# Reading a minibinder's interface with a DUF4249 protein

The surface this binder covers is mostly β-strand, with aromatic and aliphatic side chains set among polar and charged ones, and with further contributions from loops and helix. It belongs to a DUF4249 domain-containing protein from Bacteroidota.

Target sequence: MKKCIYLFALLLTMCSCENFGVFEEDSIVKSTTQPYVLCFLSPQDTVIQVTVKMTTPTVGEGSGSSNQYISNARVVLRNEQNQEVILQWNEQLKKYLSSKSFFKIEAQKQYRLFVTTPKGDSVSASCIIPSTIDSNTVSVTRAPFNPENPMASLPYYLRWKDIGNEKNYYAVFGLNYETDTLEHKTYLTGVDAQRTISDDNIQNGIIEYPIVGSIYPYKRLAKSHIGNFMFYICQTDEHYYRYHKEFSQINDLPSSEPMKLHSNMIGGYGVFAGYNGVMLRADKWYE

The starting design, a 63-residue minibinder, meets this surface with two helices: SERELIHRIFQDKLDEVNAETEREMKAKYGDLEGEEGRAKYLALLSPGVDAAVEEYPQWIMKL

Backbone model:
Amino acid sequence: MKKCIYLFALLLTMCSCENFGVFEEDSIVKSTTQPYVLCFLSPQDTVIQVTVKMTTPTVGEGSGSSNQYISNARVVLRNEQNQEVILQWNEQLKKYLSSKSFFKIEAQKQYRLFVTTPKGDSVSASCIIPSTIDSNTVSVTRAPFNPENPMASLPYYLRWKDIGNEKNYYAVFGLNYETDTLEHKTYLTGVDAQRTISDDNIQNGIIEYPIVGSIYPYKRLAKSHIGNFMFYICQTDEHYYRYHKEFSQINDLPSSEPMKLHSNMIGGYGVFAGYNGVMLRADKWYE
Amino acid sequence: SERELIHRIFQDKLDEVNAETEREMKAKYGDLEGEEGRAKYLALLSPGVDAAVEEYPQWIMKL
């Protein structure tokens, strides 16, 4: 009579009526809602962010699962020197936040996260912040304009050298934004992120990845408008990669079947992971 | 959704940068117009926009 996390500890859609077959007794009933904690750290962050919530009841009973955030937990982040920062609840963002003024997030350093809920749950994890890529190896090119499909988005191709011979994981982000110099307004025109890149199939040590950062190349013909792109290329740890890969696979299921998500938490569920990257700009639009 | 909230908060930050830049433009150059006025505006605007957009990935990369 053993409890498998996929049976009851994950909760939600594993059992539409709480009787899915091989289920645990009292601990299942009391633990069908479990603490769930997300924290992703980067040296480039200006704000430390932690999400804390309870898992939702199983589907089939209809519940207000969107209101499961825990606003009165104690959330503590600790570095290798046992220095701590206590994060504060932000109601607008539904997150625990802290600024990084005296608490640095550094490459190849270990951090520990501790969360205590009002019910007395204790959740903890550790992660090591990855190193970054060599910015001197980064290049970017835009796909050429195709007059036969003038409305198509034109991807940028990001290239960088893979880190050594070890298994590595990467994520990329692209942002385009534009300033109207007559109306004095700046606004986002596109955002894209790809968070599930691995070096498993790299043959020549160079990674190339397309990112769709330009949605409106034909709108950049007016001299009164200035368009810009910013790209961010990160090495991530395995926890970051597995979280995002598994999350994307949820949408591939034909039904609302529960899926065991990756967790490196002790005493709860969720992910504590690190990433580290470089930013670069491209401030020319295609004309 | 959380993505929509982040987008709105960030757009509000950009609007604040533009508003501050417009006040600075008026203070330094008055009602300077034309191509020179636009160039001065962009020069005053760029540091604030750059700082704002550099902070944006930390919100999206953690969704």
């Amino acid at each position: 009579m053993k409890k498998c996390i996929y049976l009851f500890a994950l909760l939600l859609t594993m059992c539409s009526c709480e009787n899915f077959g091989v289920f645990e007794e009292d601990s299942i009933v009391k633990s069908t809602t479990q603490p769930y904690v997300l924290c992703f750290l980067s040296p480039q962050d200006t704000v430390i962010q932690v999400t804390v919530k309870m898992t939702t009841p199983t589907v089939g009973e209809g519940s207000g699962s969107s209101n499961q955030y825990i606003s009165n937990a104690r959330v503590v982040l600790r570095n290798e020197q046992n220095q701590e920062v206590i994060l504060q609840w932000n109601e607008q963002l539904k997150k625990y936040l802290s600024s990084k003024s005296f608490f640095k997030i550094e490459a190849q350093k270990q951090y520990r996260l501790f969360v205590t809920t009002p019910k007395g749950d204790s959740v903890s994890a550790s992660c090591i912040i990855p190193s970054t890529i060599d910015s001197n190896t980064v290049s970017v090119t835009r796909a050429p304009f195709n007059p036969e499909n003038p409305m198509a988005s034109l991807p940028y191709y990001l290239r960088w050298k893979d880190i050594g011979n070890e298994k590595n994981y990467y994520a990329v982000f692209g942002l385009n934004y534009e300033t109207d110099t007559l109306e004095h307004k700046t606004y986002l025109t596109g955002v894209d992120a790809q968070r599930t890149i691995s070096d498993d199939n790299i043959q020549n040590g160079i990674i190339e990845y397309p990112i769709v950062g330009s949605i409106y190349p034909y709108k950049r013909l007016a001299k009164s408008h200035i368009g810009n792109f910013m790209f961010y290329i990160c090495q991530t740890d395995e926890h970051y990669y597995r979280y995002h890969k598994e999350f994307s696979q949820i949408n591939d299921l034909p039904s609302s079947e529960p899926m065991k998500l990756h967790s490196n938490m002790i005493g709860g569920y969720g992910v504590f992971a690190g990433y580290n990257g470089v930013m670069l700009r491209a401030d020319k639009w295609y004309e | 959704s959380e993505r929509e909230l982040i987008h709105r908060i960030f757009q509000d930050k950009l609007d604040e940068v533009n508003a501050e830049t417009e006040r600075e433009m008026k203070a330094k150059y008055g009602d300077l117009e034309g191509e020179e006025g636009r160039a001065k505006y962009l020069a005053l605007l760029s540091p604030g926009v750059d700082a704002a957009v550099e902070e944006y990935p930390q919100w999206i990369m953690k969704l």

Every structure and binding outcome here comes from computation rather than experiment. Each variant applies its swaps to the binder and is compared with the current lead, the best design up to that point.

## 1. F10M

Binder Phe10, in the first helix, rests against target Leu188. What happens with methionine there?

Prediction: The swap is predicted to be neutral and is not kept. Met10 only grazes Leu188, which suggests that the ring's packing contributes little.

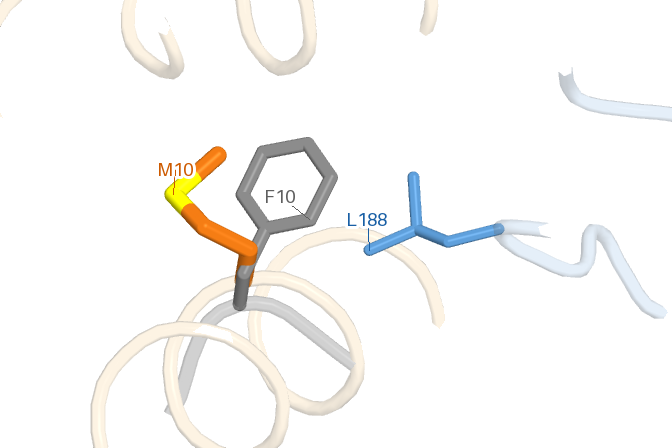
F10M beside target Leu188, with the old side chain gray, the new one orange and the target blue. The close-ups each come from a single predicted structure, whose polar contacts are dashed; the text counts only contacts that most of the models share.

## 2. L14D

Binder Leu14 lies against target Thr186. How does aspartate compare?

Prediction: The calculation strongly disfavors it, and Leu14 stays. The binder cannot be placed reliably, possibly because a charge pressed against this strand sheds water without gaining a partner.

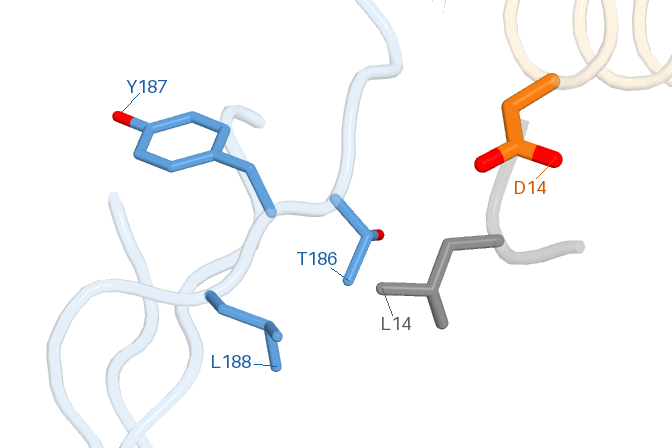
L14D overlaid on the earlier pose, with target Thr186, Tyr187 and Leu188.

## 3. E55N

In the second helix, binder Glu55 touches Thr46 in a target loop. What does a shorter, uncharged amide do?

Prediction: Predicted affinity is essentially unchanged, so the current lead stands. Asn55 hydrogen-bonds to Thr46, and the negative charge appears dispensable.

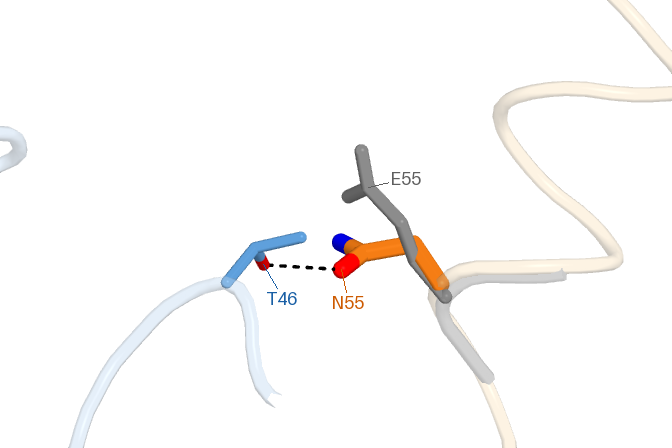
E55N next to target Thr46.

## 4. D50L

Binder Asp50, in the second helix, sits against target Arg281 and forms a salt bridge with it. How does leucine fare?

Prediction: This variant is expected to be a much weaker binder and is dropped. No dependable bound arrangement emerges. A hydrophobic group may be a poor neighbor for the charged arginine.

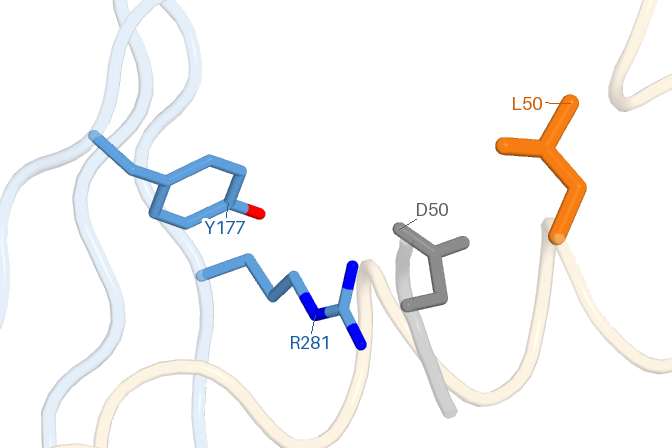
D50L overlaid on the earlier pose, with target Tyr177 and Arg281.

## 5. Y41A+E54Q

Along the second helix, binder Tyr41 contacts target His184, while binder Glu54 touches target Met279 and pairs with Arg281. What follows from changing both?

Prediction: Predicted affinity decreases sharply, and neither swap is kept. The binder's placement becomes uncertain. Losing the ring, the charge or both could be responsible.

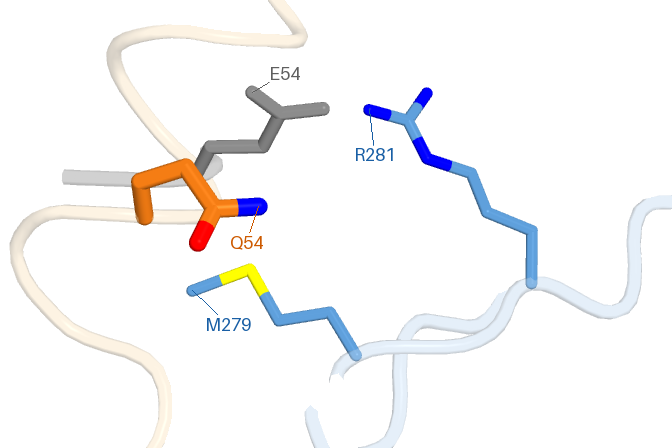
E54Q overlaid on the earlier pose, with target Met279 and Arg281.

## 6. L14E

Glutamate reaches farther than aspartate. What if it replaces binder Leu14 against target Thr186?

Prediction: The swap is expected to hurt greatly, so leucine remains. Again there is no reliable pose. With both acids disfavored, charge is a likelier cause than length.

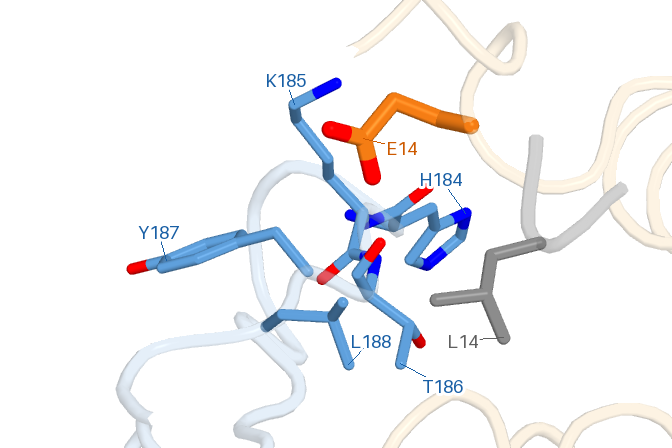
L14E overlaid on the earlier pose, with target residues His184 through Leu188.

## 7. I60M

Near the end of the second helix, binder Ile60 contacts target Phe173, and its backbone hydrogen-bonds to target Arg195. What does methionine change?

Prediction: The calculation favors I60M, which becomes the current lead. Met60 keeps both contacts. Elsewhere, binder His7 and Gln11 gain hydrogen bonds to the target's Leu188 backbone, and binder Glu55 gains one to Thr46, while losses include binder Glu54's salt bridge. A flexible, unbranched side chain may let the whole binder settle differently.

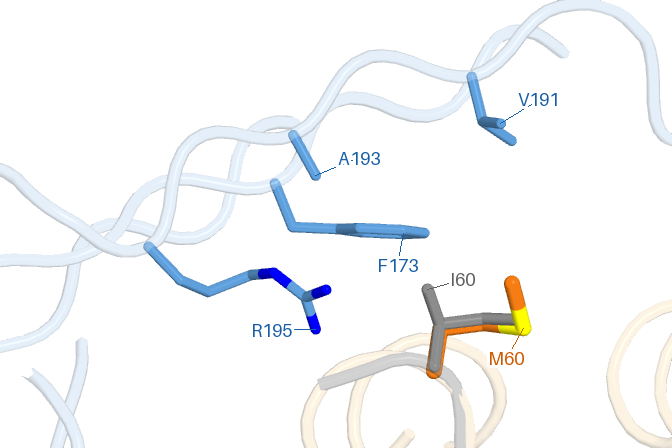
I60M with target Phe173, Val191, Ala193 and Arg195.

## 8. W59F

Binder Trp59 nestles against target Val47, Gln49, Leu93 and Leu97. How does a smaller ring perform?

Prediction: It is expected neither to help nor to hurt, and Trp59 is retained. Phe59 reaches only Gln49 and Leu93, but binder Glu54 regains its salt bridge. Such shifts may offset the lost packing.

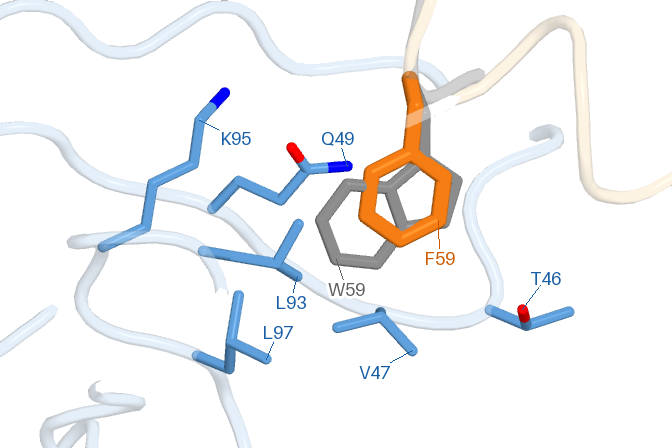
W59F among target Val47, Gln49, Leu93 and Leu97.

## 9. H7Y+D50L

Binder His7 hydrogen-bonds to the backbone of target Leu188, and binder Asp50 pairs with target Arg281. What results from these swaps, one in each helix?

Prediction: The pair is predicted to be highly deleterious and is discarded. The complex cannot be modelled with confidence. D50L had a similar effect alone and could explain this one, leaving the role of Tyr7 unknown.

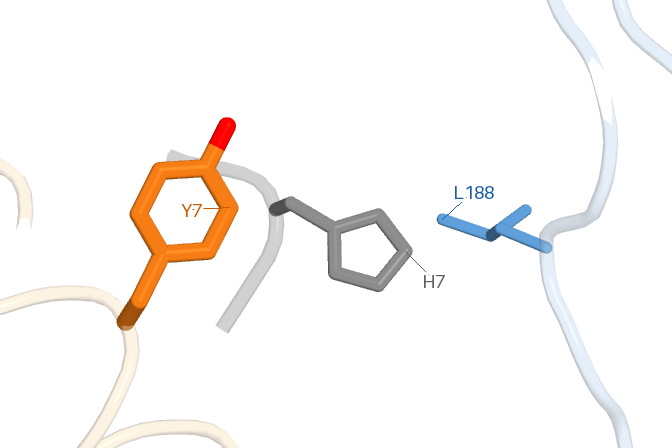
H7Y overlaid on the earlier pose, with target Leu188.

## 10. Y56E+P57W

Binder Tyr56 covers target Phe173, Leu175 and Leu188, and binder Pro57 fits against target Phe173, Met230 and Tyr232. How do glutamate and tryptophan compare?

Prediction: A far weaker binder is expected, so the current lead is unchanged. No trustworthy pose is found. Glu56 would bring charge onto a hydrophobic patch and Trp57 may crowd it, but their effects cannot be separated.

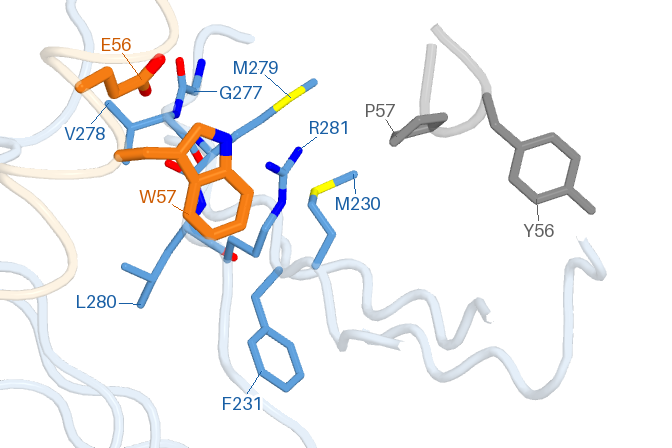
Y56E+P57W overlaid on the earlier pose, with target residues including Met230, Met279 and Arg281.

## 11. E2W+L14T

In the first helix, binder Glu2 forms a salt bridge with target Lys95, and binder Leu14 now touches target Thr186 and Leu188. What is the combined effect of replacing them?

Prediction: The calculation shows no real preference, and neither swap is carried forward. Trp2 lies against target Leu93 and Lys95, while Thr14 keeps only the Thr186 contact. Position 14 seems to accept a small uncharged residue, although Trp2 could be masking a cost.

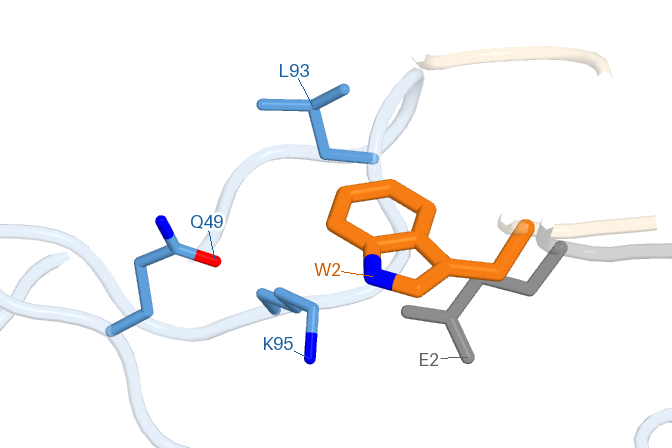
E2W with target Gln49, Leu93 and Lys95.

## 12. E2K

What happens when binder Glu2, the partner of target Lys95, has its charge reversed?

Prediction: Predicted affinity holds about level, and Glu2 stays. Lys2 hydrogen-bonds to the backbone of target Leu93, suggesting that the salt bridge is replaceable.

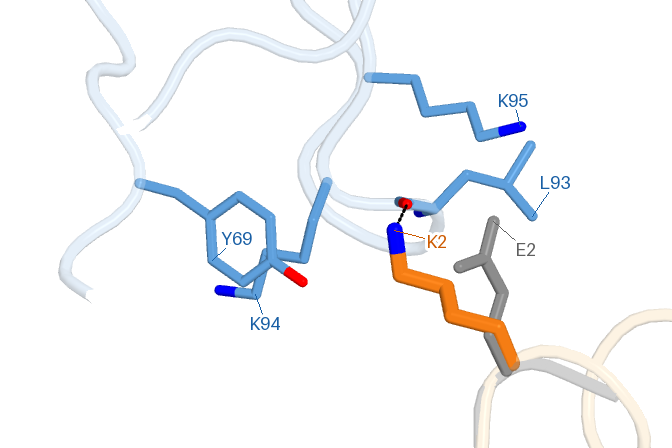
E2K with target Tyr69, Leu93, Lys94 and Lys95.

## 13. V53F

Binder Val53, in the second helix, meets target Leu175, Tyr177 and Met230. What does a larger hydrophobic side chain do?

Prediction: The swap is expected to hurt and is set aside. Phe53 adds contact with target Leu188, but binder His7 and Leu14 lose theirs with that residue, and binder Asp15 loses its salt bridge to target Lys185. The ring may displace the first helix.

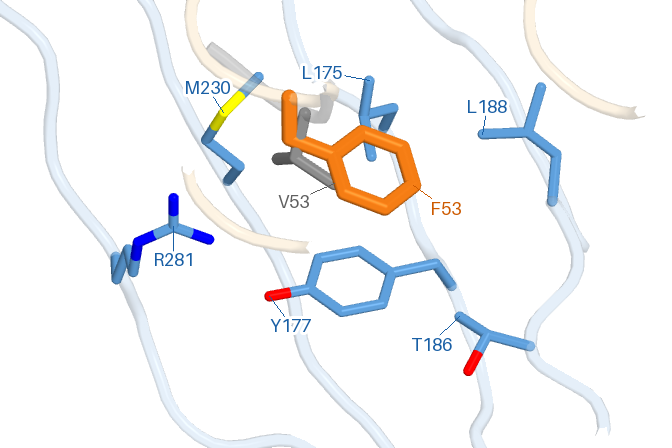
V53F with target Leu175, Tyr177, Leu188 and Met230.

## 14. Q11Y

From the first helix, binder Gln11 hydrogen-bonds to the target backbone at Thr186 and Leu188. How does tyrosine fare?

Prediction: Predicted affinity decreases, so Gln11 remains. Tyr11 leans on target Tyr187 and Leu188 and keeps the Leu188 bond, but loses the one to Thr186. Binder His7 also loses its backbone bond. Glutamine's compact amide, both donor and acceptor, probably suits this strand better.

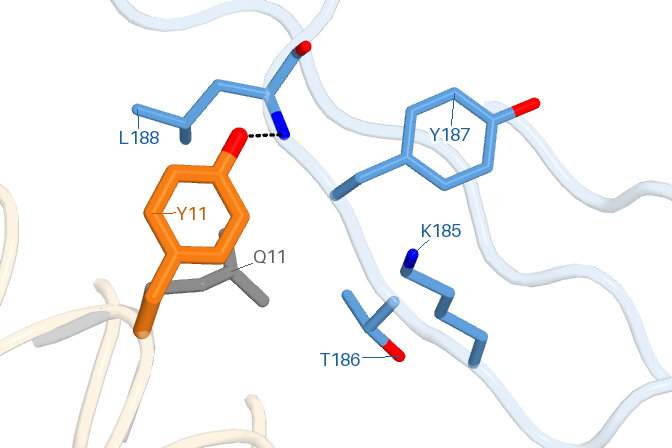
Q11Y beside target Lys185, Thr186, Tyr187 and Leu188.

## 15. N18H+D50E

Binder Asn18, in the first helix, touches target His184 and Lys185 and hydrogen-bonds to Thr186. Binder Asp50 pairs with target Arg281. What comes of enlarging both?

Prediction: Together the swaps are predicted to be beneficial, and both join the current lead. His18 keeps the old contacts and adds hydrogen bonds to the target backbone at His184 and Thr186. Glu50 keeps the salt bridge and adds a hydrogen bond to target Tyr177, while binder Glu54 pairs with Arg281 again. Extra reach may help at either site, but neither swap is tested alone.

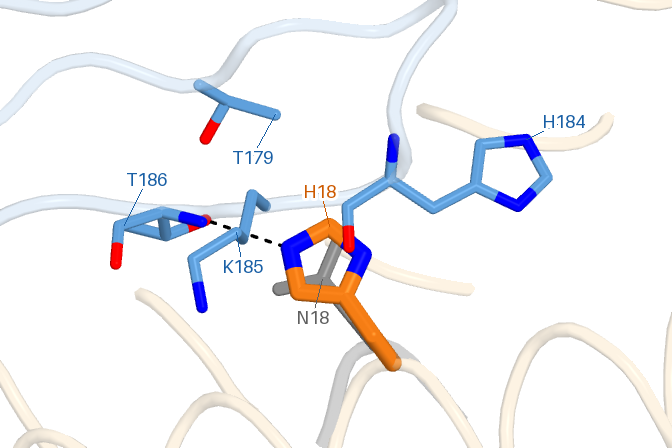
N18H with target Thr179, His184, Lys185 and Thr186.

## 16. E22Q+E50K

Binder Glu22, in the first helix, touches and hydrogen-bonds to target His184, while binder Glu50 engages target Tyr177 and Arg281. What if one charge is removed and the other reversed?

Prediction: The pair is predicted to be neutral and is not adopted. Gln22 still touches His184, Lys50 finds no stable partner, and binder Glu54 loses its salt bridge. New packing by binder Val53 and Met61 may compensate. The penalty for D50L therefore probably reflects more than a missing salt bridge, though the contacts do not explain it.

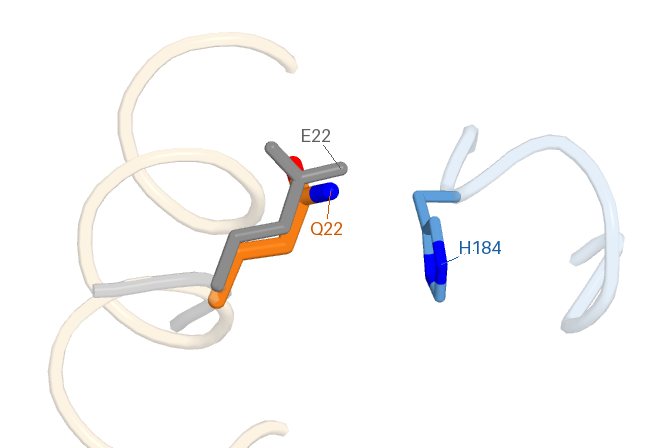
E22Q beside target His184.

## What the predictions favor

The best design overall carries I60M+N18H+D50E. Its interface is modelled with confidence, and it is expected to be a much stronger binder than the starting design.

Final sequence: SERELIHRIFQDKLDEVHAETEREMKAKYGDLEGEEGRAKYLALLSPGVEAAVEEYPQWMMKL

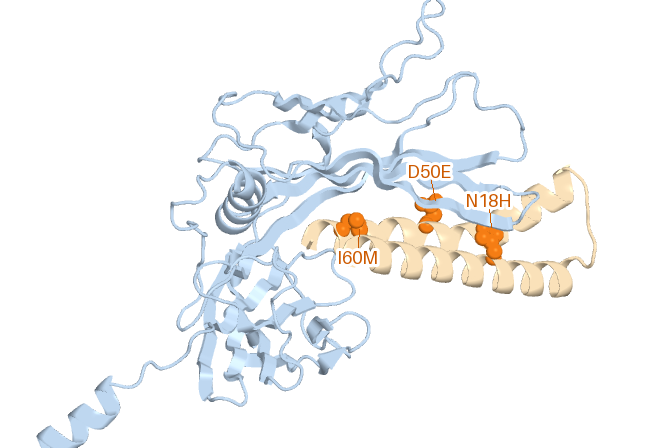
The final complex, with the target pale blue, the binder pale orange and the side chains changed by I60M+N18H+D50E as orange spheres.

Along the target strand from His184 to Leu188, the predictions favor side chains that hydrogen-bond to backbone, as binder His7, Gln11 and His18 do, with an uncharged residue at binder position 14. Over the hydrophobic patch around target Phe173, Met230 and Tyr232, the favored binder has compact Val53 and Pro57, aromatic Tyr56 and flexible Met60. Near target Tyr177 and Arg281, binder position 50 appears to need a polar side chain, glutamate in the best design. Binder Gln58, Met61 and Lys62 also make extensive contacts but are untested.

The calculations tolerate the swaps tried at binder positions 2, 10, 22, 55 and 59. They argue against acids at 14, leucine at 50, bulky rings at 11 or 53, and the combinations Y41A+E54Q and Y56E+P57W. Above all, they favor swaps that leave both helices well seated over those that gain local packing at the expense of contacts elsewhere.